A binder for this site on a rhodanese domain-containing protein from Actinomycetes has to deal with two kinds of chemistry side by side. Valines and prolines offer small nonpolar surfaces, while serines, glutamines and exposed backbone offer hydrogen bonds. The problem is to cover the first without leaving the second short of partners. All structures here are computed, and each effect on binding is a judgement drawn from a modelled interface, not a measurement.

Target sequence: MSVVDSISAAEALSHTREGDAVVVDARPQVVRHQGSLPGAVVVDPTDVRSRLAPTPSGTFPVIGHRDTEINVVSVSSQAPRIAEQIADLGYTNVHYVDGGFPALRRTTP

The starting binder, 65 residues with three helices: SLMKIYKEARKDFLEDVDYKKFSVDELNKMFRQHLKETHPGLSKKNVSLLVKLFKVYIKKYKANN

Modelled complex:
């Protein structure tokens, strides 16, 4: 069982802007309309495994590489579980954003 | 337990949704959908029960906030 740590909203934003980190937006559809996360890979929380699993040849077609930094955004009770599911698929650099979308909104100028 | 699910879902929903923009009826409809998306294993009966609890709560919550 993979253990996944949190990342602050400020660090998550910095890593996306200044590096090649990918935000996975795994919020329920009903709350995604509260505001967009431009550039994020949108993944319904029920589809995480089907969308992000590697191919039989071991490639990762949606994210591109198993070592890509992935920062998960969802609602508070779901984000750690979703991040663990992603890590269980073989991704080696997965965090969830502490405070989720509200924290990202507050941090974005 | 069902009550644990309710309290978690309620907290998640109210953290992410700007409740002041929506009516009680709109919030209740949104909460029902939120439960279906976050807890797809809940029976229709249990979803309806939790939505009824939410409606009572959200009326008081909007009145006091």
């Amino acid at each position: 069982m993979s253990v996944v740590d949190s990342i602050s909203a400020a660090e998550a934003l910095s890593h996306t802007r200044e590096g090649d980190a990918v935000v996975v937006d795994a919020r329920p559809q009903v709350v995604r309309h509260q505001g967009s996360l431009p550039g994020a890979v949108v993944v319904d929380p029920t589809d995480v495994r089907s969308r992000l699993a590697p191919t039989p040849s071991g490639t990762f077609p949606v994210i591109g590489h198993r070592d890509t930094e992935i920062n998960v955004v969802s609602v508070s009770s779901q984000a750690p579980r979703i991040a663990e599911q992603i890590a269980d698929l073989g991704y080696t650099n997965v965090h969830y954003v502490d405070g989720g979308f509200p924290a990202l909104r507050r941090t974005t100028p | 337990s069902l009550m644990k699910i309710y309290k978690e879902a309620r907290k998640d929903f109210l953290e992410d949704v700007d409740y002041k923009k929506f009516s009680v009826d709109e919030l209740n409809k949104m909460f029902r959908q939120h439960l279906k998306e976050t807890h797809p294993g809940l029976s229709k009966k249990n979803v309806s029960l939790l939505v009824k609890l939410f409606k009572v709560y959200i009326k008081k919550y909007k009145a006091n906030n």

At the outset, binder helix 1 lies against the target's V75–S77 loop and P102, helix 2 meets the target's P28–V30 stretch and Q78, and the loop between these helices reaches the target's Q34. Substitutions always refer to the binder, and each candidate is made from, and compared with, the best design so far.

Does D12S, in helix 1, raise predicted binding?

Prediction: No, it lowers it sharply. D12 rests against the target's V75 and S77 and hydrogen-bonds to the backbone of S76 and S77 and to the S77 side chain. With serine, the binder finds no reliable placement. A short, neutral hydroxyl probably cannot replace a carboxylate that accepts several hydrogen bonds at once.

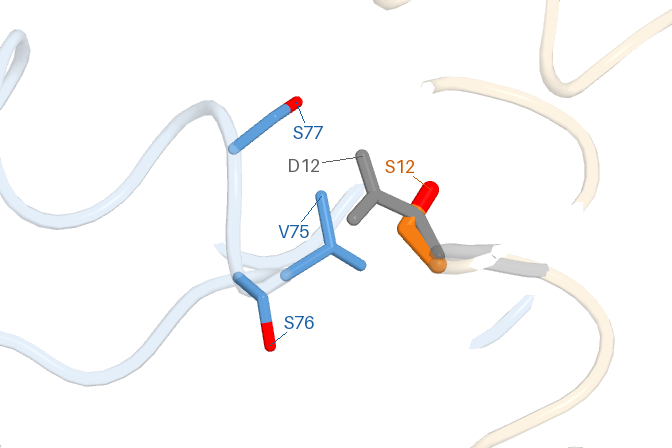
D12S, overlaid on the earlier design's pose, beside target V75, S76 and S77, with the old side chain gray, the new one orange and target residues blue. In every panel, a dashed line is a polar contact in that particular model; only those that persist from model to model count as bonds in the text.

Would you expect H34L, in helix 2, to destabilise the complex?

Prediction: No, the complex is likely stabilised. Histidine and leucine both sit against the target's P28 and V30, but leucine plausibly suits these nonpolar partners better than a polar ring does. The gain comes even though binder E37 now lies near the like-charged target D44. H34L is carried forward.

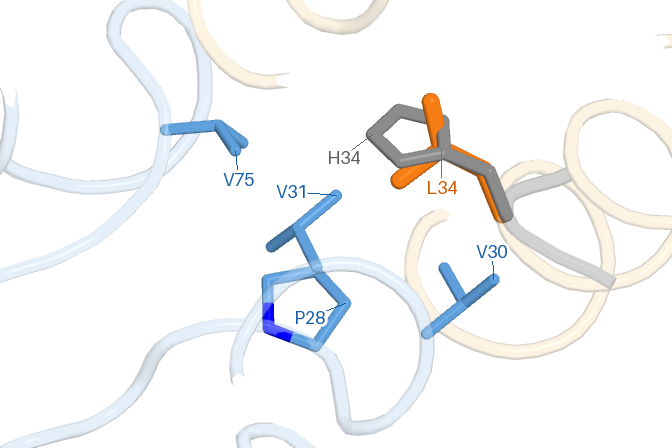
H34L with target P28, V30, V31 and V75.

You need a binder at least as good as the best design so far. Does D12N with E15Y, both in helix 1, clear that bar?

Prediction: No, it falls far short. Binder D12 and E15 both hydrogen-bond to the target's serine loop, E15 through S76, and the candidate has no dependable pose. Removing two carboxylates may weaken the hold on that loop, though their separate effects are unknown.

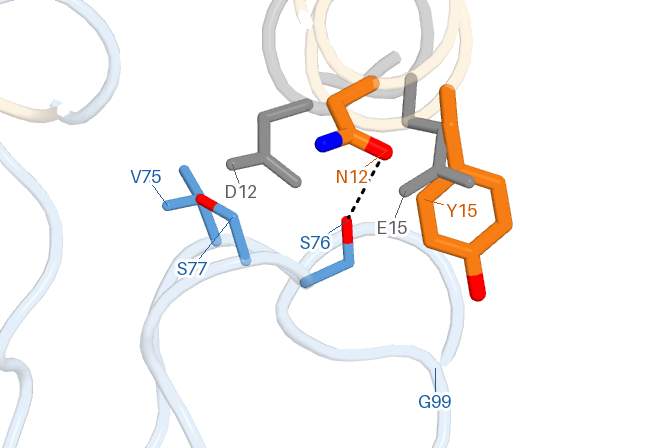
D12N and E15Y with target V75, S76, S77 and G99.

Does V47I, in helix 3, strengthen the modelled interaction?

Prediction: No, binding is about flat. Neither valine nor isoleucine keeps a contact with the target, so the added carbon has nothing there to cover. V47 stays.

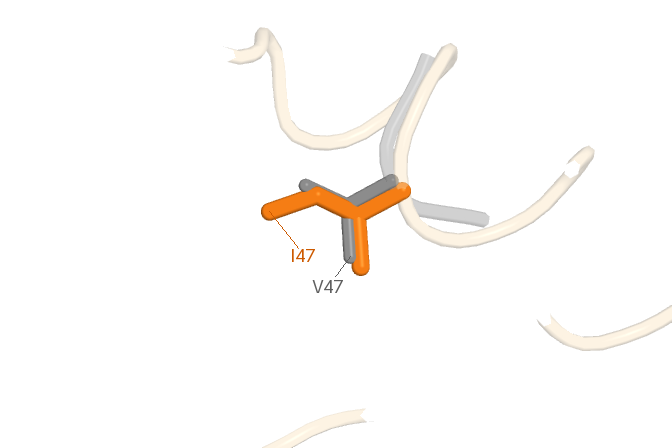
V47I, with no target residue near enough to draw.

Should Q33N with E37H, both in helix 2, be expected to make the complex less stable?

Prediction: Yes, it is likely much less stable. Binder Q33 leans on the target's V30, while E37 lies against P28 and Q29 and hydrogen-bonds to the backbone of Q29 and V30. The candidate cannot be placed with confidence. Histidine removes the negative charge near target D44, but may be a poor partner for that backbone; the shorter N33 could also contribute.

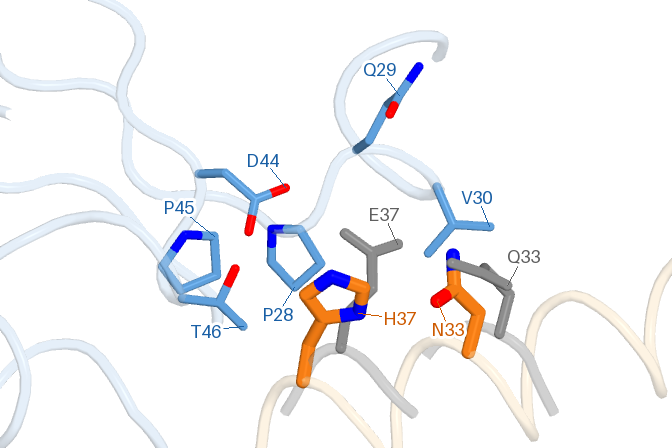
Q33N and E37H with target P28, Q29, V30, D44, P45 and T46.

Does E8D with D16E, both in helix 1, at least match the best design so far?

Prediction: Yes, and surpasses it. Binder position 8 touches the target's S77 before and after, and position 16 keeps V31, V75 and P102 as partners. The backbone of binder D18 loses its hydrogen bond to target Q34. The longer glutamate may fit its nonpolar neighbours more closely, but the contacts do not explain the gain or show which substitution supplies it. Both are kept.

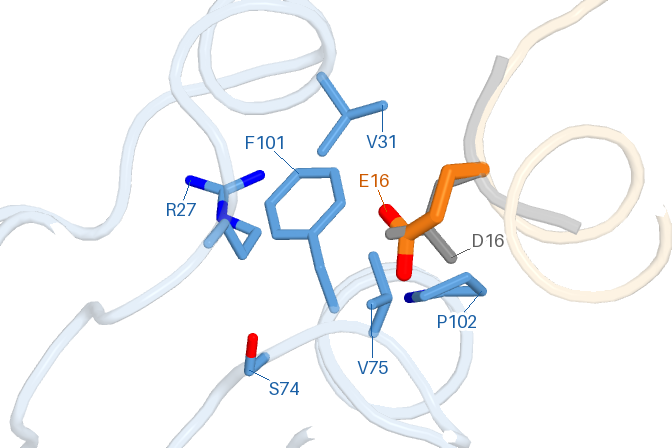
D16E with target R27, V31, S74, V75, F101 and P102.

On this updated design, does V47I raise predicted binding?

Prediction: No, it is essentially unchanged. This helix 3 position still has no lasting contact with the target, whichever side chain it carries, and valine is retained.

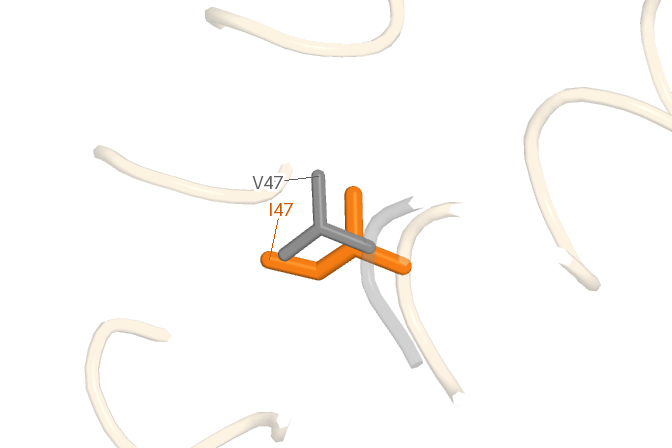
V47I, with no target residue within drawing range.

Would you expect V17F, in the loop after helix 1, with L53A, in helix 3, to destabilise the complex?

Prediction: No, it is likely more stable. Binder V17 only grazes the target's V31 and Q34, whereas phenylalanine settles against V30, V31 and Q34. Position 53 makes no regular target contact as leucine or alanine. The ring's wider nonpolar coverage is the likelier cause, although it is not tested alone. Both substitutions go forward.

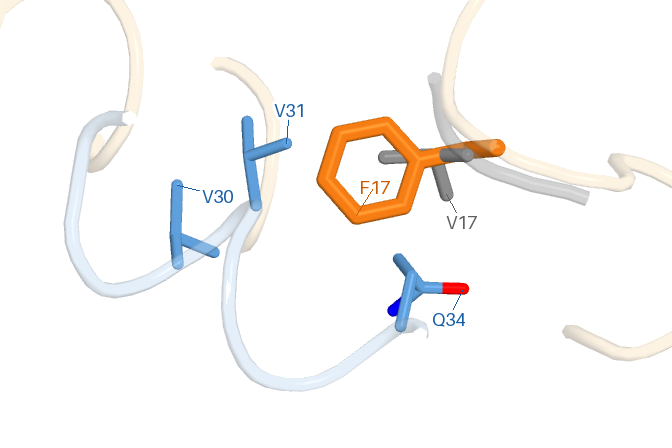
V17F with target V30, V31 and Q34.

Is a candidate with N28V, in helix 2, at least as good as the best design so far?

Prediction: Yes, it roughly matches it. Although this helix carries much of the interface, binder position 28 does not engage the target as either a polar or a nonpolar residue. N28 stays.

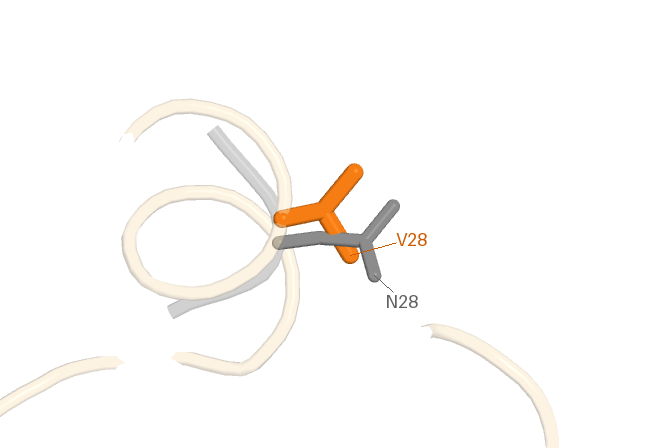
N28V, with no target residue close enough to show.

Does R32K in helix 2, together with Y57F in helix 3, improve predicted binding?

Prediction: No, binding stays about level. One substitution preserves a positive charge and the other an aromatic ring, and neither position holds a target contact before or after. Neither is adopted.

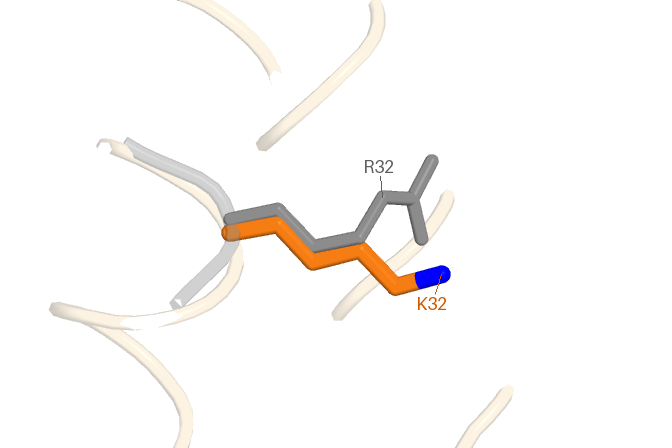
R32K, with no target residue near enough to appear.

Is D12S with E16H, both in helix 1, likely to destabilise the complex?

Prediction: Yes, severely. The substitutions replace the aspartate bonded to the target's S76 and S77 and the glutamate lying on V31, V75 and P102, and no convincing pose remains. D12S alone has the same effect in an earlier design, so this says little about histidine at 16.

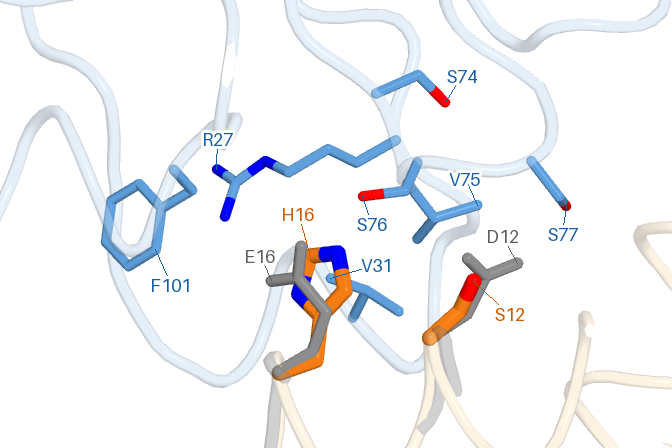
D12S and E16H, overlaid on the earlier design's pose, with target R27, V31, S74–S77 and F101.

Does F22Y, in the loop before helix 2, with K55N, in helix 3, hold its own against the best design so far?

Prediction: Yes, the two are about equal. Either ring at binder position 22 just brushes the target's Q34, and the added hydroxyl finds no hydrogen bond to the target. Position 55 stays out of the interface. The design is left as it is.

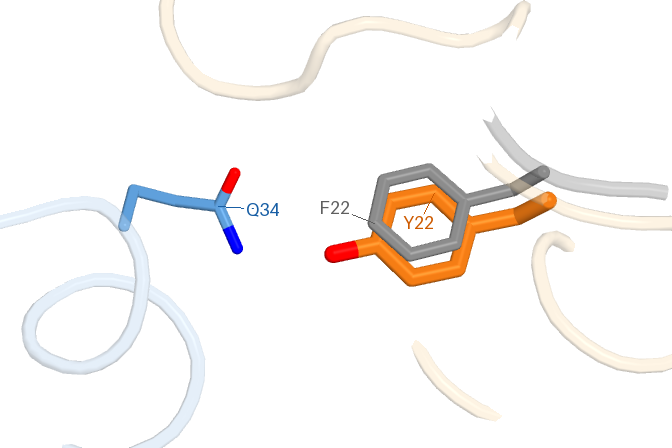
F22Y with target Q34.

Do F17R and H39G, in the loops after helices 1 and 2, raise predicted binding?

Prediction: No, they lower it greatly. Arginine gives up the phenylalanine's packing on the target's V30, V31 and Q34 for a hydrogen bond to the V30 backbone, and the backbone of binder E16 gains one to Q34. Glycine loses the histidine's faint touch on target Q78. The new bonds probably fail to repay the lost nonpolar coverage, though glycine may also loosen its loop.

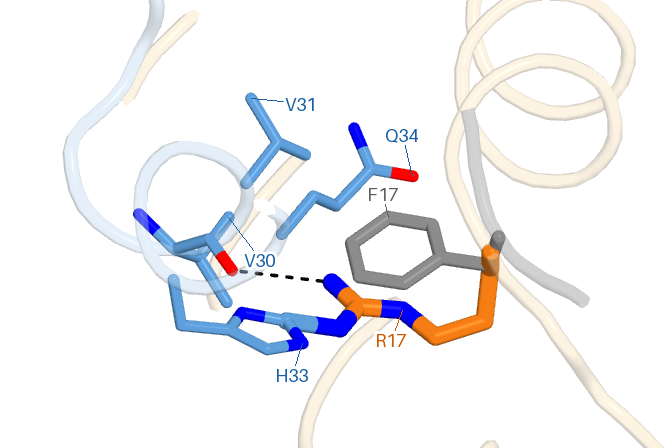
F17R with target V30, V31, H33 and Q34.

Would you expect E37M with T38E, both in helix 2, to weaken the complex?

Prediction: Yes, it is likely much weaker. Methionine lies against the target's P28, Q29 and V30 and removes the like-charge pairing with D44, but the hydrogen bonds to the Q29 and V30 backbone disappear. Binder position 38 touches target Q78 either way. Those bonds appear to be worth more than the charge relief, although the new glutamate at 38 may share the cost.

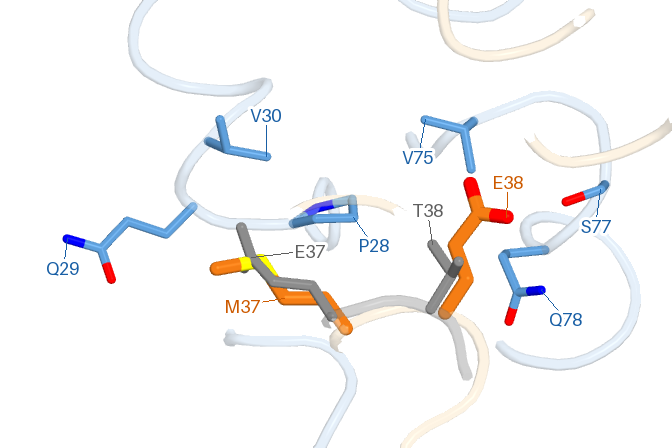
E37M and T38E with target P28, Q29, V30, V75, S77 and Q78.

Does L49M, in helix 3, meet the standard of the best design so far?

Prediction: Yes, it comes out about even. One nonpolar side chain replaces another at a position with no persistent target contact. L49 remains.

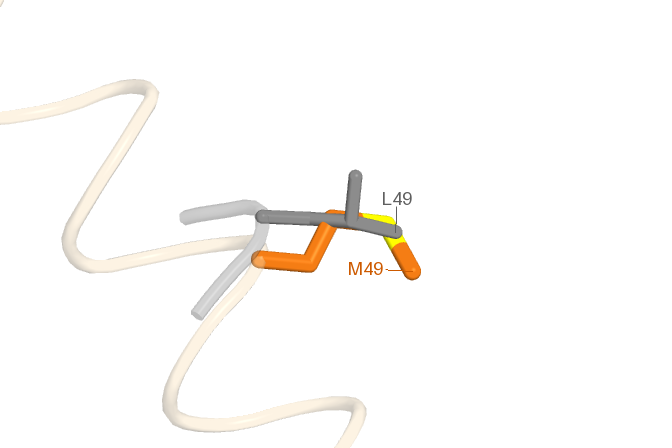
L49M, with no target residue close enough to draw.

Does E16Y in helix 1, with E37H in helix 2, increase predicted binding?

Prediction: No, binding drops steeply. Binder E16 lies on the target's V31, V75 and P102, and E37 grips the backbone of Q29 and V30; with rings in both places, the pose becomes uncertain. Both candidates carrying E37H behave this way, which casts suspicion on histidine without clearing tyrosine.

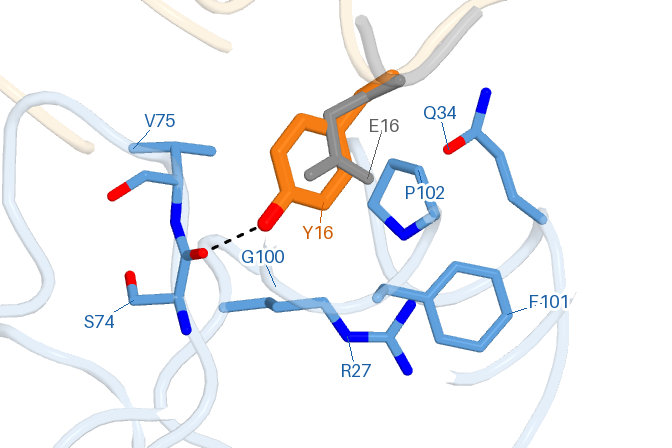
E16Y with target R27, Q34, S74, V75, G100, F101 and P102.

Would D12N in helix 1, with F17Y in the following loop, be expected to destabilise the complex?

Prediction: Yes, and by a large margin. Yet asparagine keeps the backbone hydrogen bonds to the target's S76 and S77 and bonds to both serine side chains, while tyrosine keeps the ring's packing and adds a bond to the V30 backbone. What goes is the packing of binder position 12 on target S77 and of binder M30 on target V30. These small losses hardly explain the drop. A neutral amide may hold the loop less firmly than a carboxylate, or the tyrosine hydroxyl may be costly to bury.

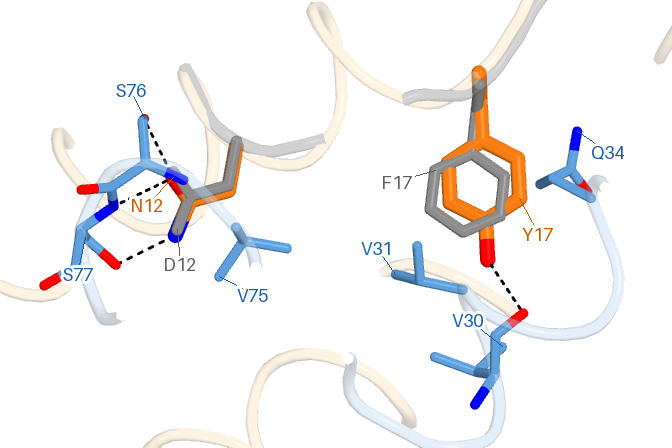
D12N and F17Y with target V30, V31, Q34, V75, S76 and S77.

Does D12E with E16R, both in helix 1, equal or beat the best design so far?

Prediction: No, it falls well below it. The candidate has no trustworthy pose, so neither the bonds from binder position 12 to the target's serine loop nor the packing of 16 on V31, V75 and P102 can be counted on. Glutamate keeps the charge but may overreach, while arginine reverses a charge and adds bulk. Either could be responsible.

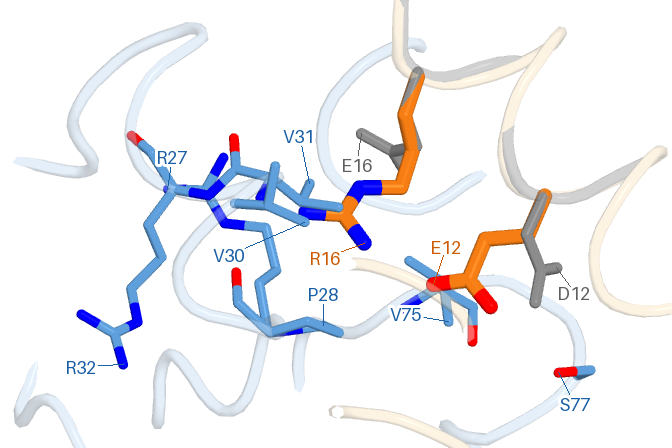
D12E and E16R, overlaid on the earlier design's pose, with target R27, P28, V30, V31, R32, V75 and S77.

Does E37D, in helix 2, raise predicted binding?

Prediction: No, it lowers it. Aspartate keeps the hydrogen bonds to the target's Q29 and V30 backbone and its contact with P28, and is no longer close to D44. However, it stops packing on Q29, and binder M30 loses target V30. New bonds from binder K11 and D12 to target S76, and contact between binder T38 and target P28, do not compensate. The shorter side chain probably makes the helix shift to keep its bonds, at some cost in fit.

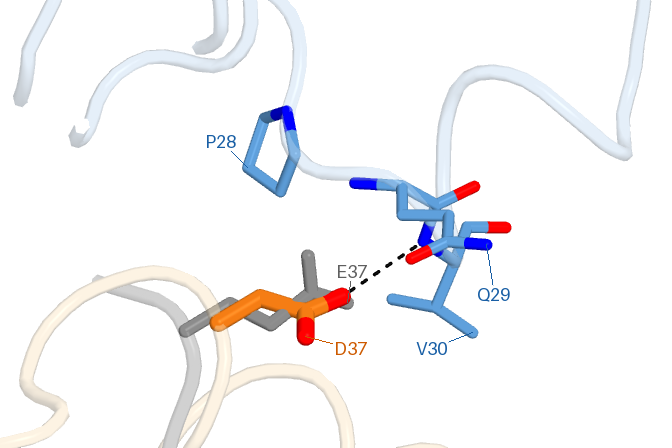
E37D with target P28, Q29 and V30.

The best design overall carries E8D, D16E, V17F, H34L and L53A. It has a confidently modelled interface and is predicted to bind far better than the starting design.

Final sequence: SLMKIYKDARKDFLEEFDYKKFSVDELNKMFRQLLKETHPGLSKKNVSLLVKAFKVYIKKYKANN

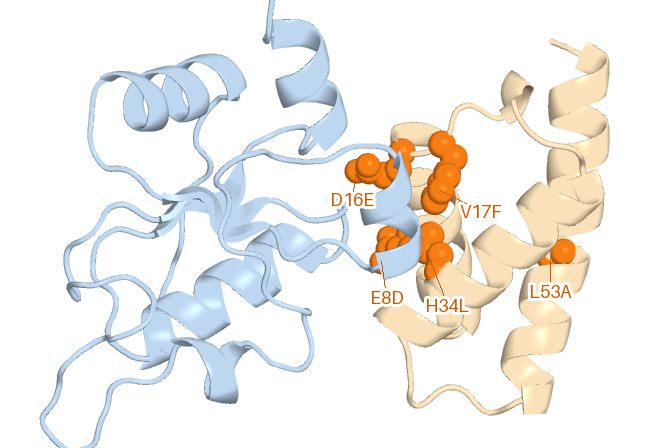
The final complex, with the target pale blue, the binder pale orange and side chains that differ from the start as orange spheres.

For this target, the predictions favor two acidic anchors with nonpolar packing between them. One is aspartate at binder position 12, bonded to the target's S76–S77 loop and accompanied by D8 and E15. The other is glutamate at 37, bonded to the backbone of the target's Q29 and V30 despite the nearby D44. Every candidate that alters either anchor fares worse, and D12S and E37D do so on their own.

Between the anchors, the models favor leucine at binder position 34 against the target's P28 and V30. They also support phenylalanine at 17 over the target's V30, V31 and Q34, and glutamate at 16 across V31, V75 and P102, though each arrives with a second substitution. Binder M30 and Q33 complete the cover of target V30, and T38 meets target Q78.

The predictions argue against shortening or neutralising the anchors, and against trading nonpolar packing for an extra hydrogen bond. The substitutions tried at binder positions 22, 28, 32, 47, 49, 55 and 57, which have little or no target contact, leave predicted binding about where it is.